# Side-chain substitutions in a minibinder against a diatom FCP1 homology domain

A binder at this site must cover exposed hydrophobic side chains while accommodating the charged residues scattered among them. The target is an FCP1 homology domain-containing protein from Bacillariophyta, and the binder is a 91-residue miniprotein.

Target sequence: MSLRATSRDEKLQKRCSAAVQKLVDLKINFLAIDFDQTLVDVHTGGRWKGTTQELVQHMRPLFLRLVPLASQHNIRVAIVTFSRQTERIREVLELSYPDYADVIPIRGCDNTWEYKGSGMRMGKQEHMASVSEELIAKPAMGVTDVRKDTTLLIDDDPRNIRLSLKDGTRAVWFNPMDPERLLDNILLLM

Starting binder sequence: MVEEMIKRFKFNKDDLDEMFVIMEEMLSKVVKNKESNDPIKRELLRLFFIFVENADEDYKPVAEELKQMVEKAMSDSDDPEVKELMERLQR

Here is the predicted structure of the unmutated complex.
Amino acid sequence: MSLRATSRDEKLQKRCSAAVQKLVDLKINFLAIDFDQTLVDVHTGGRWKGTTQELVQHMRPLFLRLVPLASQHNIRVAIVTFSRQTERIREVLELSYPDYADVIPIRGCDNTWEYKGSGMRMGKQEHMASVSEELIAKPAMGVTDVRKDTTLLIDDDPRNIRLSLKDGTRAVWFNPMDPERLLDNILLLM
Amino acid sequence: MVEEMIKRFKFNKDDLDEMFVIMEEMLSKVVKNKESNDPIKRELLRLFFIFVENADEDYKPVAEELKQMVEKAMSDSDDPEVKELMERLQR
């Protein structure tokens, strides 16, 4: 590995660590991440026809570093998506995050879950509320109290960001054309 | 300028969502560029004022979150025009 490649990897690691520390300082303990154009750099539309291994190649290096770092700092992670291919997404997580996949819930559009509580159902709000119930019912990594104000949504759709902020959850817009700007935006949170 | 054209139009939710994305992209550039006289700072602030003028109840939380991020990103600016716009932001 060249010296320049090692230096860039070290820079990304340091930036992800700083972002995770900021989330800890803000008392964020649940990170909800969109799948298409966010976790992966393609838009599958819930219709991926290739292999799981091919889809894993589309995992963004940013999230390959950020998700394990967040988990190591006791921040729960879940995938919140409108995709119906949640079994495929589970396989991607198992390959990408072997140490954490079994504690990363997925909420998609596959009729495997229903949220019956109160509150906003639009955007990803129902997804995050459903995950929060699961995280509280099956606690891990010392996380026992998940609230709207300890929840951060990362999503490339501004409509989902707007709805998240309106409903009291935290949110950061993800730019699919410049993924590392996420790290700068996290540092700007108050 | 895009900001001036936006002032002339009635904005629906798709327009306001697009303005939000544009401001986030501009904010990212402001954060990465440490030069105090970068004109993108003035353009971002002017677009933000247009956004606030046209934001309804659904966008007030978005406007407040964006305001806090803009204030933090520009807190160290020496540009007199940016300082003037920041003072207006506080009113």
């Amino acid at each position: 590995m060249s010296l320049r490649a090692t230096s860039r990897d070290e820079k990304l690691q340091k930036r992800c660590s700083a972002a995770v520390q900021k989330l800890v300082d803000l008392k964020i303990n649940f990170l909800a991440i969109d799948f298409d154009q966010t976790l992966v750099d393609v838009h599958t539309g819930g219709r991926w026809k290739g292999t799981t291994q091919e889809l894993v190649q589309h995992m963004r290096p940013l999230f390959l570093r950020l998700v394990p770092l967040a988990s190591q700092h006791n921040i729960r992670v879940a995938i919140v998506t409108f995709s119906r291919q949640t079994e495929r997404i589970r396989e991607v997580l198992e390959l990408s995050y072997p140490d954490y996949a079994d504690v990363i819930p997925i909420r998609g559009c596959d009729n495997t879950w229903e949220y019956k509580g109160s509150g906003m159902r639009m955007g990803k709000q129902e997804h995050m509320a459903s995950v929060s119930e699961e995280l509280i019912a099956k606690p891990a990594m010392g996380v026992t109290d998940v609230r709207k104000d300890t929840t951060l949504l990362i999503d490339d759709d501004p409509r989902n960001i707007r709805l998240s902020l309106k409903d009291g959850t935290r949110a950061v817009w993800f730019n699919p054309m410049d993924p590392e700007r996420l790290l700068d935006n996290i540092l700007l949170l108050m | 300028m895009v900001e001036e054209m936006i002032k002339r139009f009635k904005f629906n939710k798709d327009d306001l969502d697009e303005m939000f994305v544009i401001m986030e992209e501009m904010l990212s550039k402001v954060v990465k560029n440490k030069e105090s006289n970068d004109p993108i700072k003035r353009e971002l602030l002017r677009l933000f004022f247009i956004f606030v003028e046209n934001a309804d109840e659904d966008y007030k939380p978005v406007a407040e979150e964006l305001k806090q991020m803009v204030e933090k990103a520009m807190s160290d600016s020496d540009d007199p025009e940016v300082k003037e716009l920041m003072e207006r932001l506080q009113r």

Binder helix 2 lies against target Pro158, Trp173 and their neighbours, while helix 4 runs past target Arg162, Leu165, Lys166 and Leu188. Apart from target Lys22, residues numbered below 100 here belong to the binder, and all higher numbers belong to the target. Every structure and effect on binding comes from computation rather than experiment. Each mutant is made from, and compared with, the best design so far.

## p.Val62Leu

Val62, in helix 4, rests against target Arg162. Should the binder carry p.Val62Leu, its predicted affinity will fall. Leucine touches Leu165 instead, suggesting that the longer side chain fits this space less well.

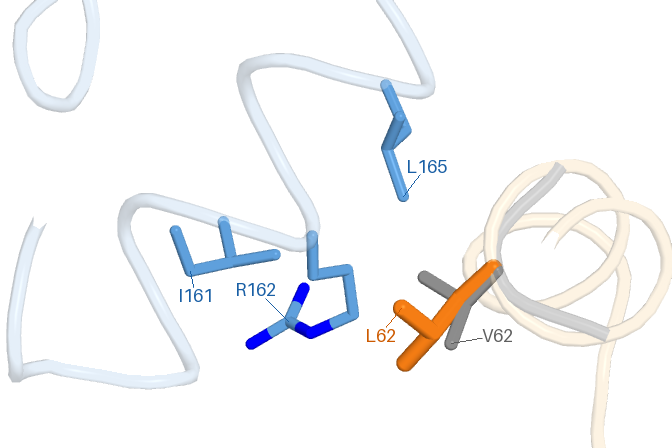
p.Val62Leu beside target Ile161, Arg162 and Leu165, with the old side chain gray, the new one orange and target residues blue. The close-ups each come from a single predicted structure, whose polar contacts are dashed; a bond that most other predictions lack is treated as absent in the text.

## p.Pro61Ala

Pro61, also in helix 4, lies against target Leu165 and Lys166. Swapping in p.Pro61Ala is predicted to leave a much weaker binder. Alanine reaches only Leu165, and binder Glu25 loses contact with Trp173. A methyl group is probably too small to cover this patch.

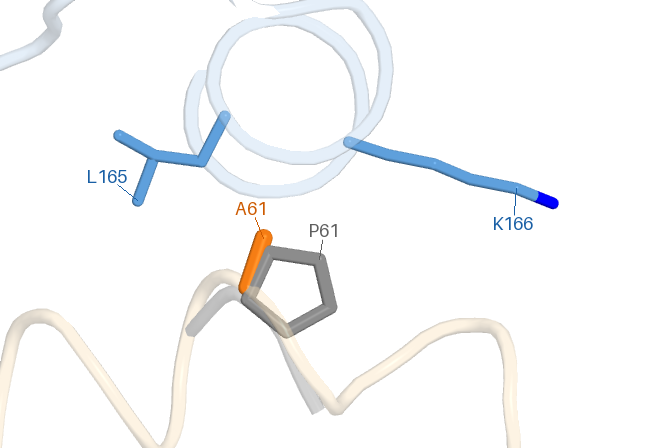
p.Pro61Ala with target Leu165 and Lys166.

## p.Lys72Glu

Lys72 of helix 4 touches target Leu188 and hydrogen-bonds to the Leu187 backbone, close to the like charge of target Lys22. Following p.Lys72Glu, the binder is expected to bind far less tightly. No reliable bound arrangement emerges. Glutamate cannot donate a hydrogen bond to a backbone carbonyl, which may outweigh any relief of repulsion.

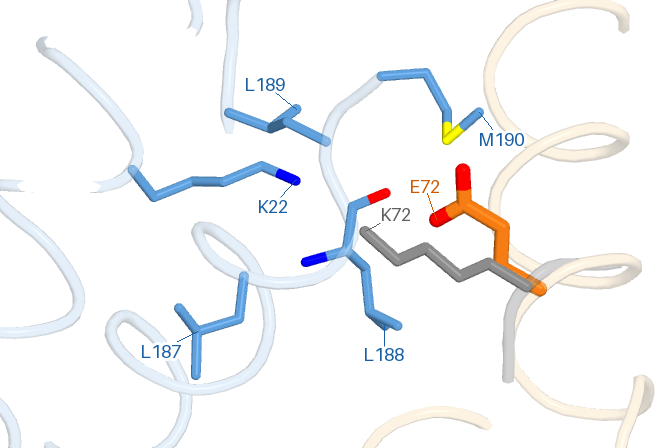
p.Lys72Glu, overlaid on the earlier pose, with target Lys22 and Leu187 to Met190.

## p.Pro61Phe

Pro61 spans target Leu165 and Lys166. In silico, p.Pro61Phe should lower affinity. Phenylalanine keeps both contacts, and binder Lys72 gains one with Met190, so the contacts do not explain the decline. The ring may simply be too bulky.

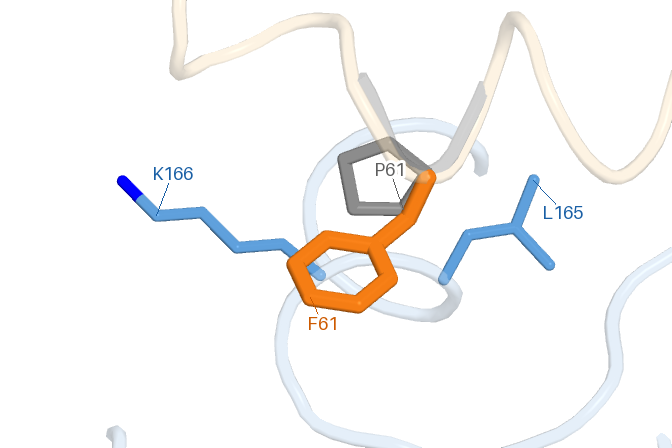
p.Pro61Phe with target Leu165 and Lys166.

## p.Ala73Arg

Ala73, in helix 4, sits against target Leu188. In the model, p.Ala73Arg greatly weakens binding. The complex cannot be placed with confidence, plausibly because a long, charged side chain crowds a close hydrophobic contact.

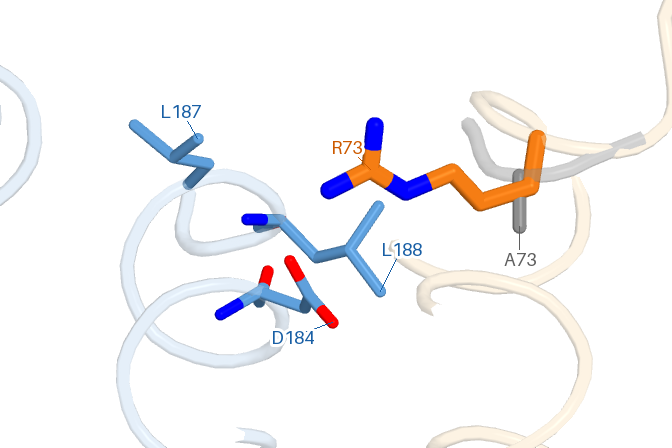
p.Ala73Arg, overlaid on the earlier pose, with target Asp184, Leu187 and Leu188.

## p.Glu65His

Glu65, in helix 4, touches target Leu165 and forms a salt bridge with Arg170. Following p.Glu65His, predicted binding is enhanced. Histidine keeps the Leu165 contact without the salt bridge; a largely neutral ring may suit the leucine better than a carboxylate does. This mutant becomes the best design so far.

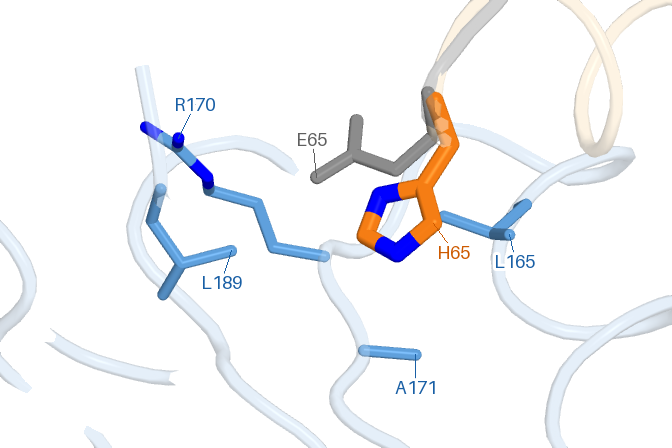
p.Glu65His with target Leu165, Arg170, Ala171 and Leu189.

## p.Tyr59His

Tyr59, in helix 4, lies against target Arg162 and hydrogen-bonds to it. Should the binder carry p.Tyr59His, its computed affinity will rise. Histidine preserves both interactions, and binder Asp58 now also packs against Lys166, so the smaller ring may let the helix settle more closely. The substitution is carried forward with His65.

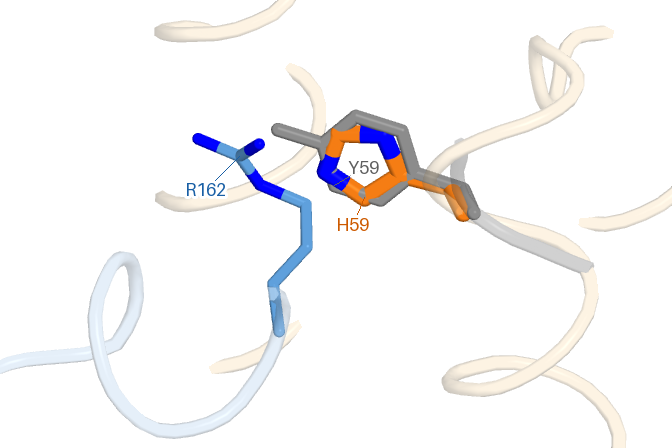
p.Tyr59His with target Arg162.

## p.Val21Ala

Val21, in helix 2, contacts target Pro158 and Trp173. Swapping in p.Val21Ala is predicted to leave a far weaker binder. The binding mode becomes uncertain, suggesting that this particular design depends on valine's two methyl groups to cover the patch.

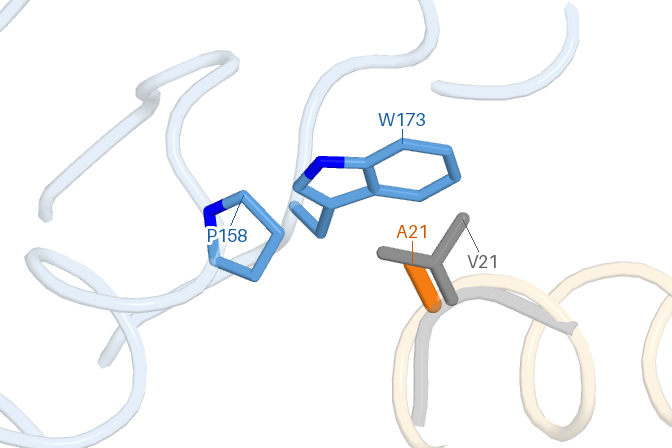
p.Val21Ala with target Pro158 and Trp173.

## p.Val62Leu revisited

With both histidines present, Val62 still rests on target Arg162. Following p.Val62Leu, the binder is expected to bind less tightly. Leucine touches Ile161 and Arg162, and binder Lys72 gains a hydrogen bond to the Leu189 backbone. However, the Val31–Asp184, Asp58–Lys166 and Gln68–Met190 contacts disappear, as though the extra bulk shifts the binder.

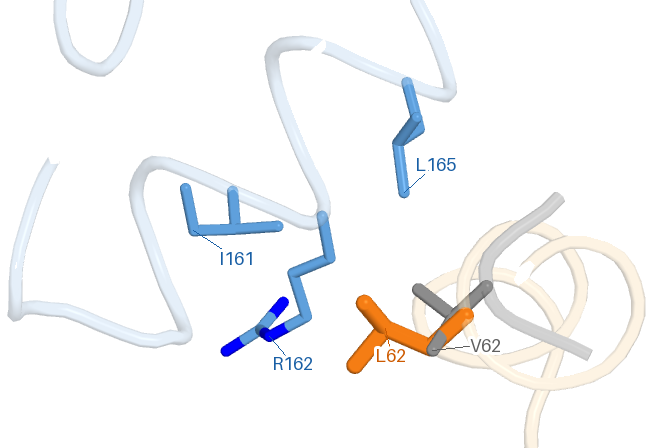
p.Val62Leu with target Ile161, Arg162 and Leu165.

## p.Pro61Val

Pro61 continues to cover target Leu165 and Lys166. In silico, p.Pro61Val should lower affinity. Valine retains both contacts and binder Asp58 gains one with Arg162, but His59 loses its hydrogen bond to that arginine, which may account for the decline in this background.

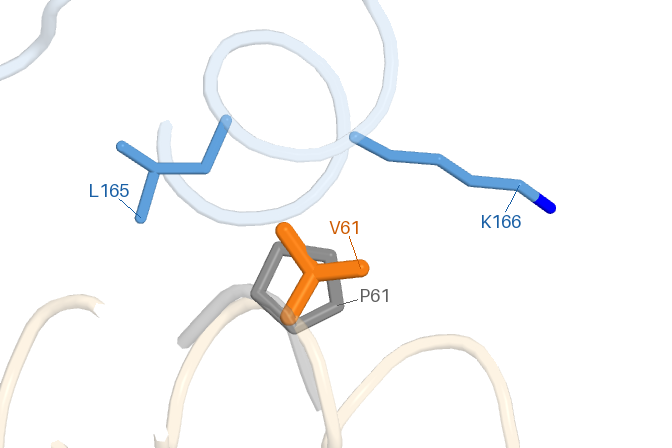
p.Pro61Val with target Leu165 and Lys166.

## p.His65Trp

His65 lies against target Leu165. In the model, p.His65Trp sharply weakens binding. Tryptophan still touches Leu165, but binder Met69 trades Asn185 for Leu189, and the Val31–Asp184 and Ala73–Leu188 contacts are lost. The larger ring probably pushes the surfaces out of register.

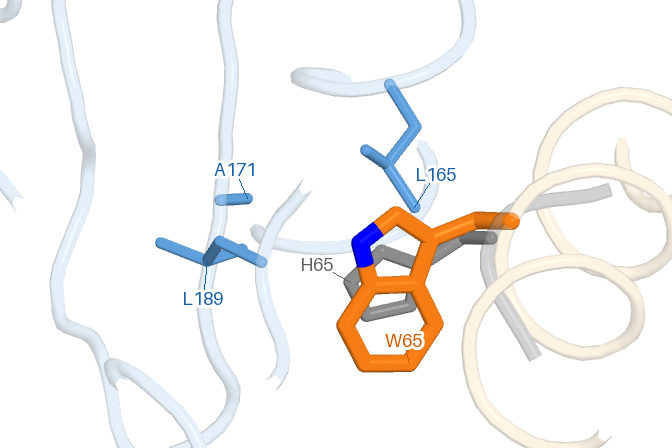
p.His65Trp with target Leu165, Ala171 and Leu189.

## p.Val21Thr

Val21 meets the rings of target Pro158 and Trp173. Following p.Val21Thr, predicted binding is greatly reduced. Threonine keeps both contacts, although binder Ala73 loses Leu188. Since threonine resembles valine in shape, the likely cost is a hydroxyl group placed against a nonpolar surface.

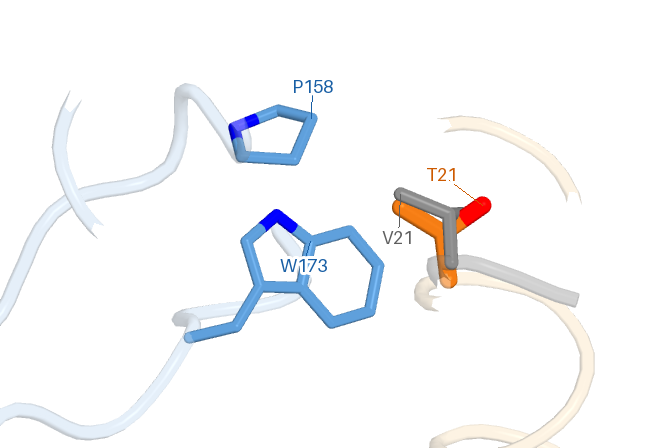
p.Val21Thr with target Pro158 and Trp173.

## p.Ala73Asn

The methyl group of Ala73 touches target Leu188. Should the binder carry p.Ala73Asn, its predicted affinity will fall steeply. As with arginine, no dependable pose is found. Both replacements are larger and more polar than alanine, so either property could be responsible.

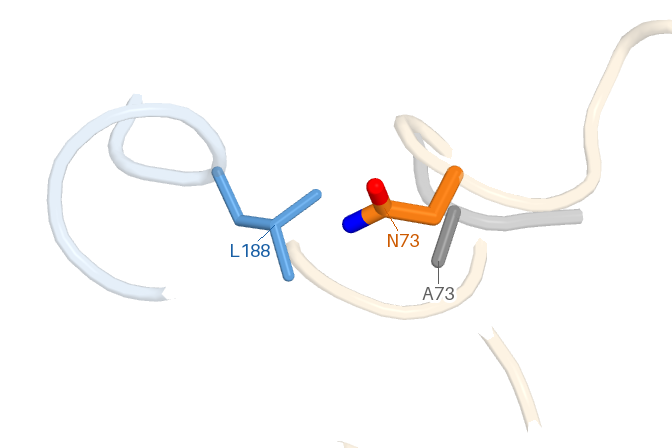
p.Ala73Asn, overlaid on the earlier pose, with target Leu188.

## p.Glu24Met

Glu24, in helix 2, lies against target Trp173; its initial hydrogen bond to Asn185 is absent from the best design so far. Swapping in p.Glu24Met is predicted to give a stronger binder. Methionine touches the same tryptophan, and its flexible, nonpolar side chain probably suits the indole better than a charged one. Met24 is carried forward with both histidines.

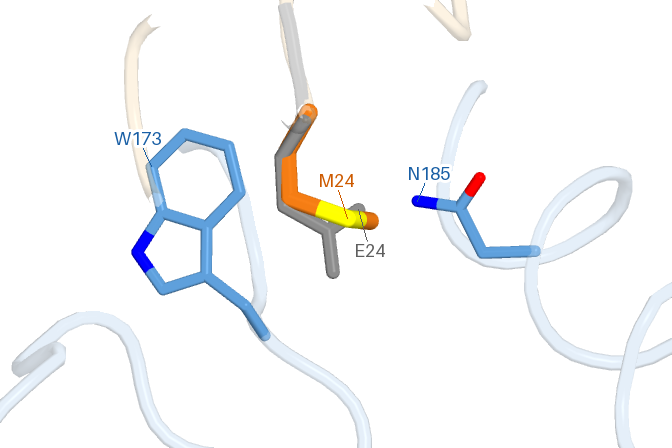
p.Glu24Met with target Trp173 and Asn185.

## p.Val21Ala revisited

Val21, now a helical turn from Met24, still contacts target Pro158 and Trp173. Following p.Val21Ala, the binder is expected to bind about as tightly as the best design so far. Alanine touches only Trp173, while binder Asp17 gains packing against Arg162. Met24 may secure this patch enough to make the previously costly truncation tolerable. Valine is retained.

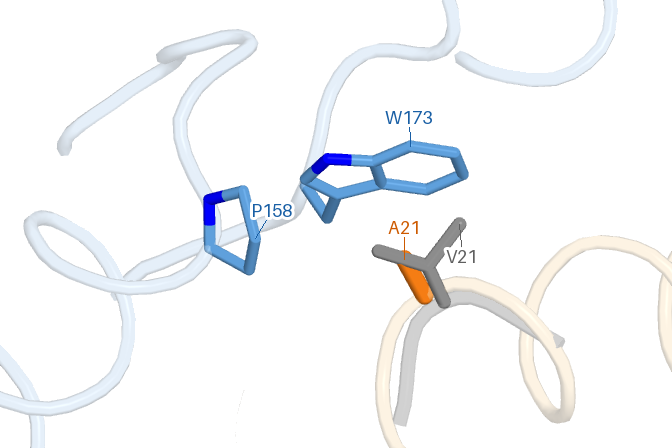
p.Val21Ala with target Pro158 and Trp173.

## p.Glu25Gly

Glu25, in helix 2, also touches target Trp173. In silico, p.Glu25Gly should barely alter affinity. Glycine makes no persistent contact with the target, implying that the glutamate contributes little here. The substitution is not adopted.

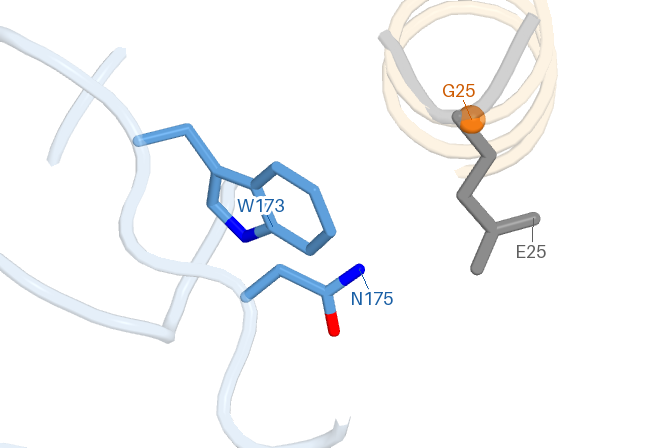
p.Glu25Gly with target Trp173 and Asn175.

## p.Pro61Val revisited

In the Met24 background, Pro61 again meets target Leu165 and Lys166. In the model, p.Pro61Val leaves binding essentially unchanged. Valine keeps both contacts, and this time the His59 hydrogen bond is not lost, consistent with that bond explaining the earlier decline. Proline stays.

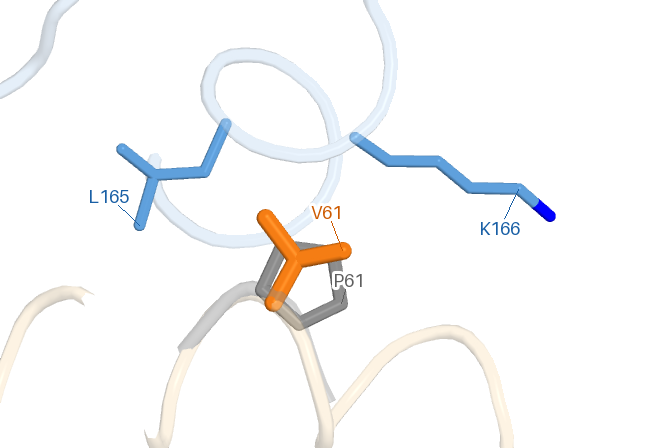
p.Pro61Val with target Leu165 and Lys166.

## The resulting design and the requirements of the site

The best design overall is p.Glu24Met + p.Tyr59His + p.Glu65His. It has a confidently modelled interface and is predicted to bind far more strongly than the starting design.

Final binder sequence: MVEEMIKRFKFNKDDLDEMFVIMMEMLSKVVKNKESNDPIKRELLRLFFIFVENADEDHKPVAEHLKQMVEKAMSDSDDPEVKELMERLQR

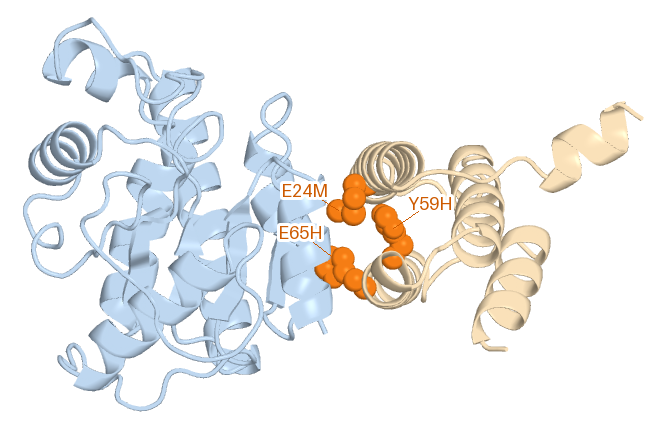
The final complex, with the target pale blue, the binder pale orange and the side chains that differ from the start as orange spheres.

On helix 2, the predictions favor nonpolar cover for target Pro158 and Trp173, with methionine at binder position 24 and valine at 21. Alanine at 21 is tolerated only once Met24 is present, and the Glu25 side chain then appears dispensable. Binder Phe20 and the salt bridge from Asp17 to Arg162 also form part of this face, but remain untested.

On helix 4, they favor moderately sized side chains: histidine at 59 to hydrogen-bond with target Arg162, valine at 62 against the same arginine, and histidine at 65 against Leu165. Position 61 needs a compact residue reaching both Leu165 and Lys166, with proline the most dependable. Beside target Leu188, lysine at 72 and alanine at 73 are preferred.

The predictions argue against excess bulk at 61, 62 and 65, alanine at 61, a hydroxyl at 21, a negative charge at 72, and larger polar residues at 73.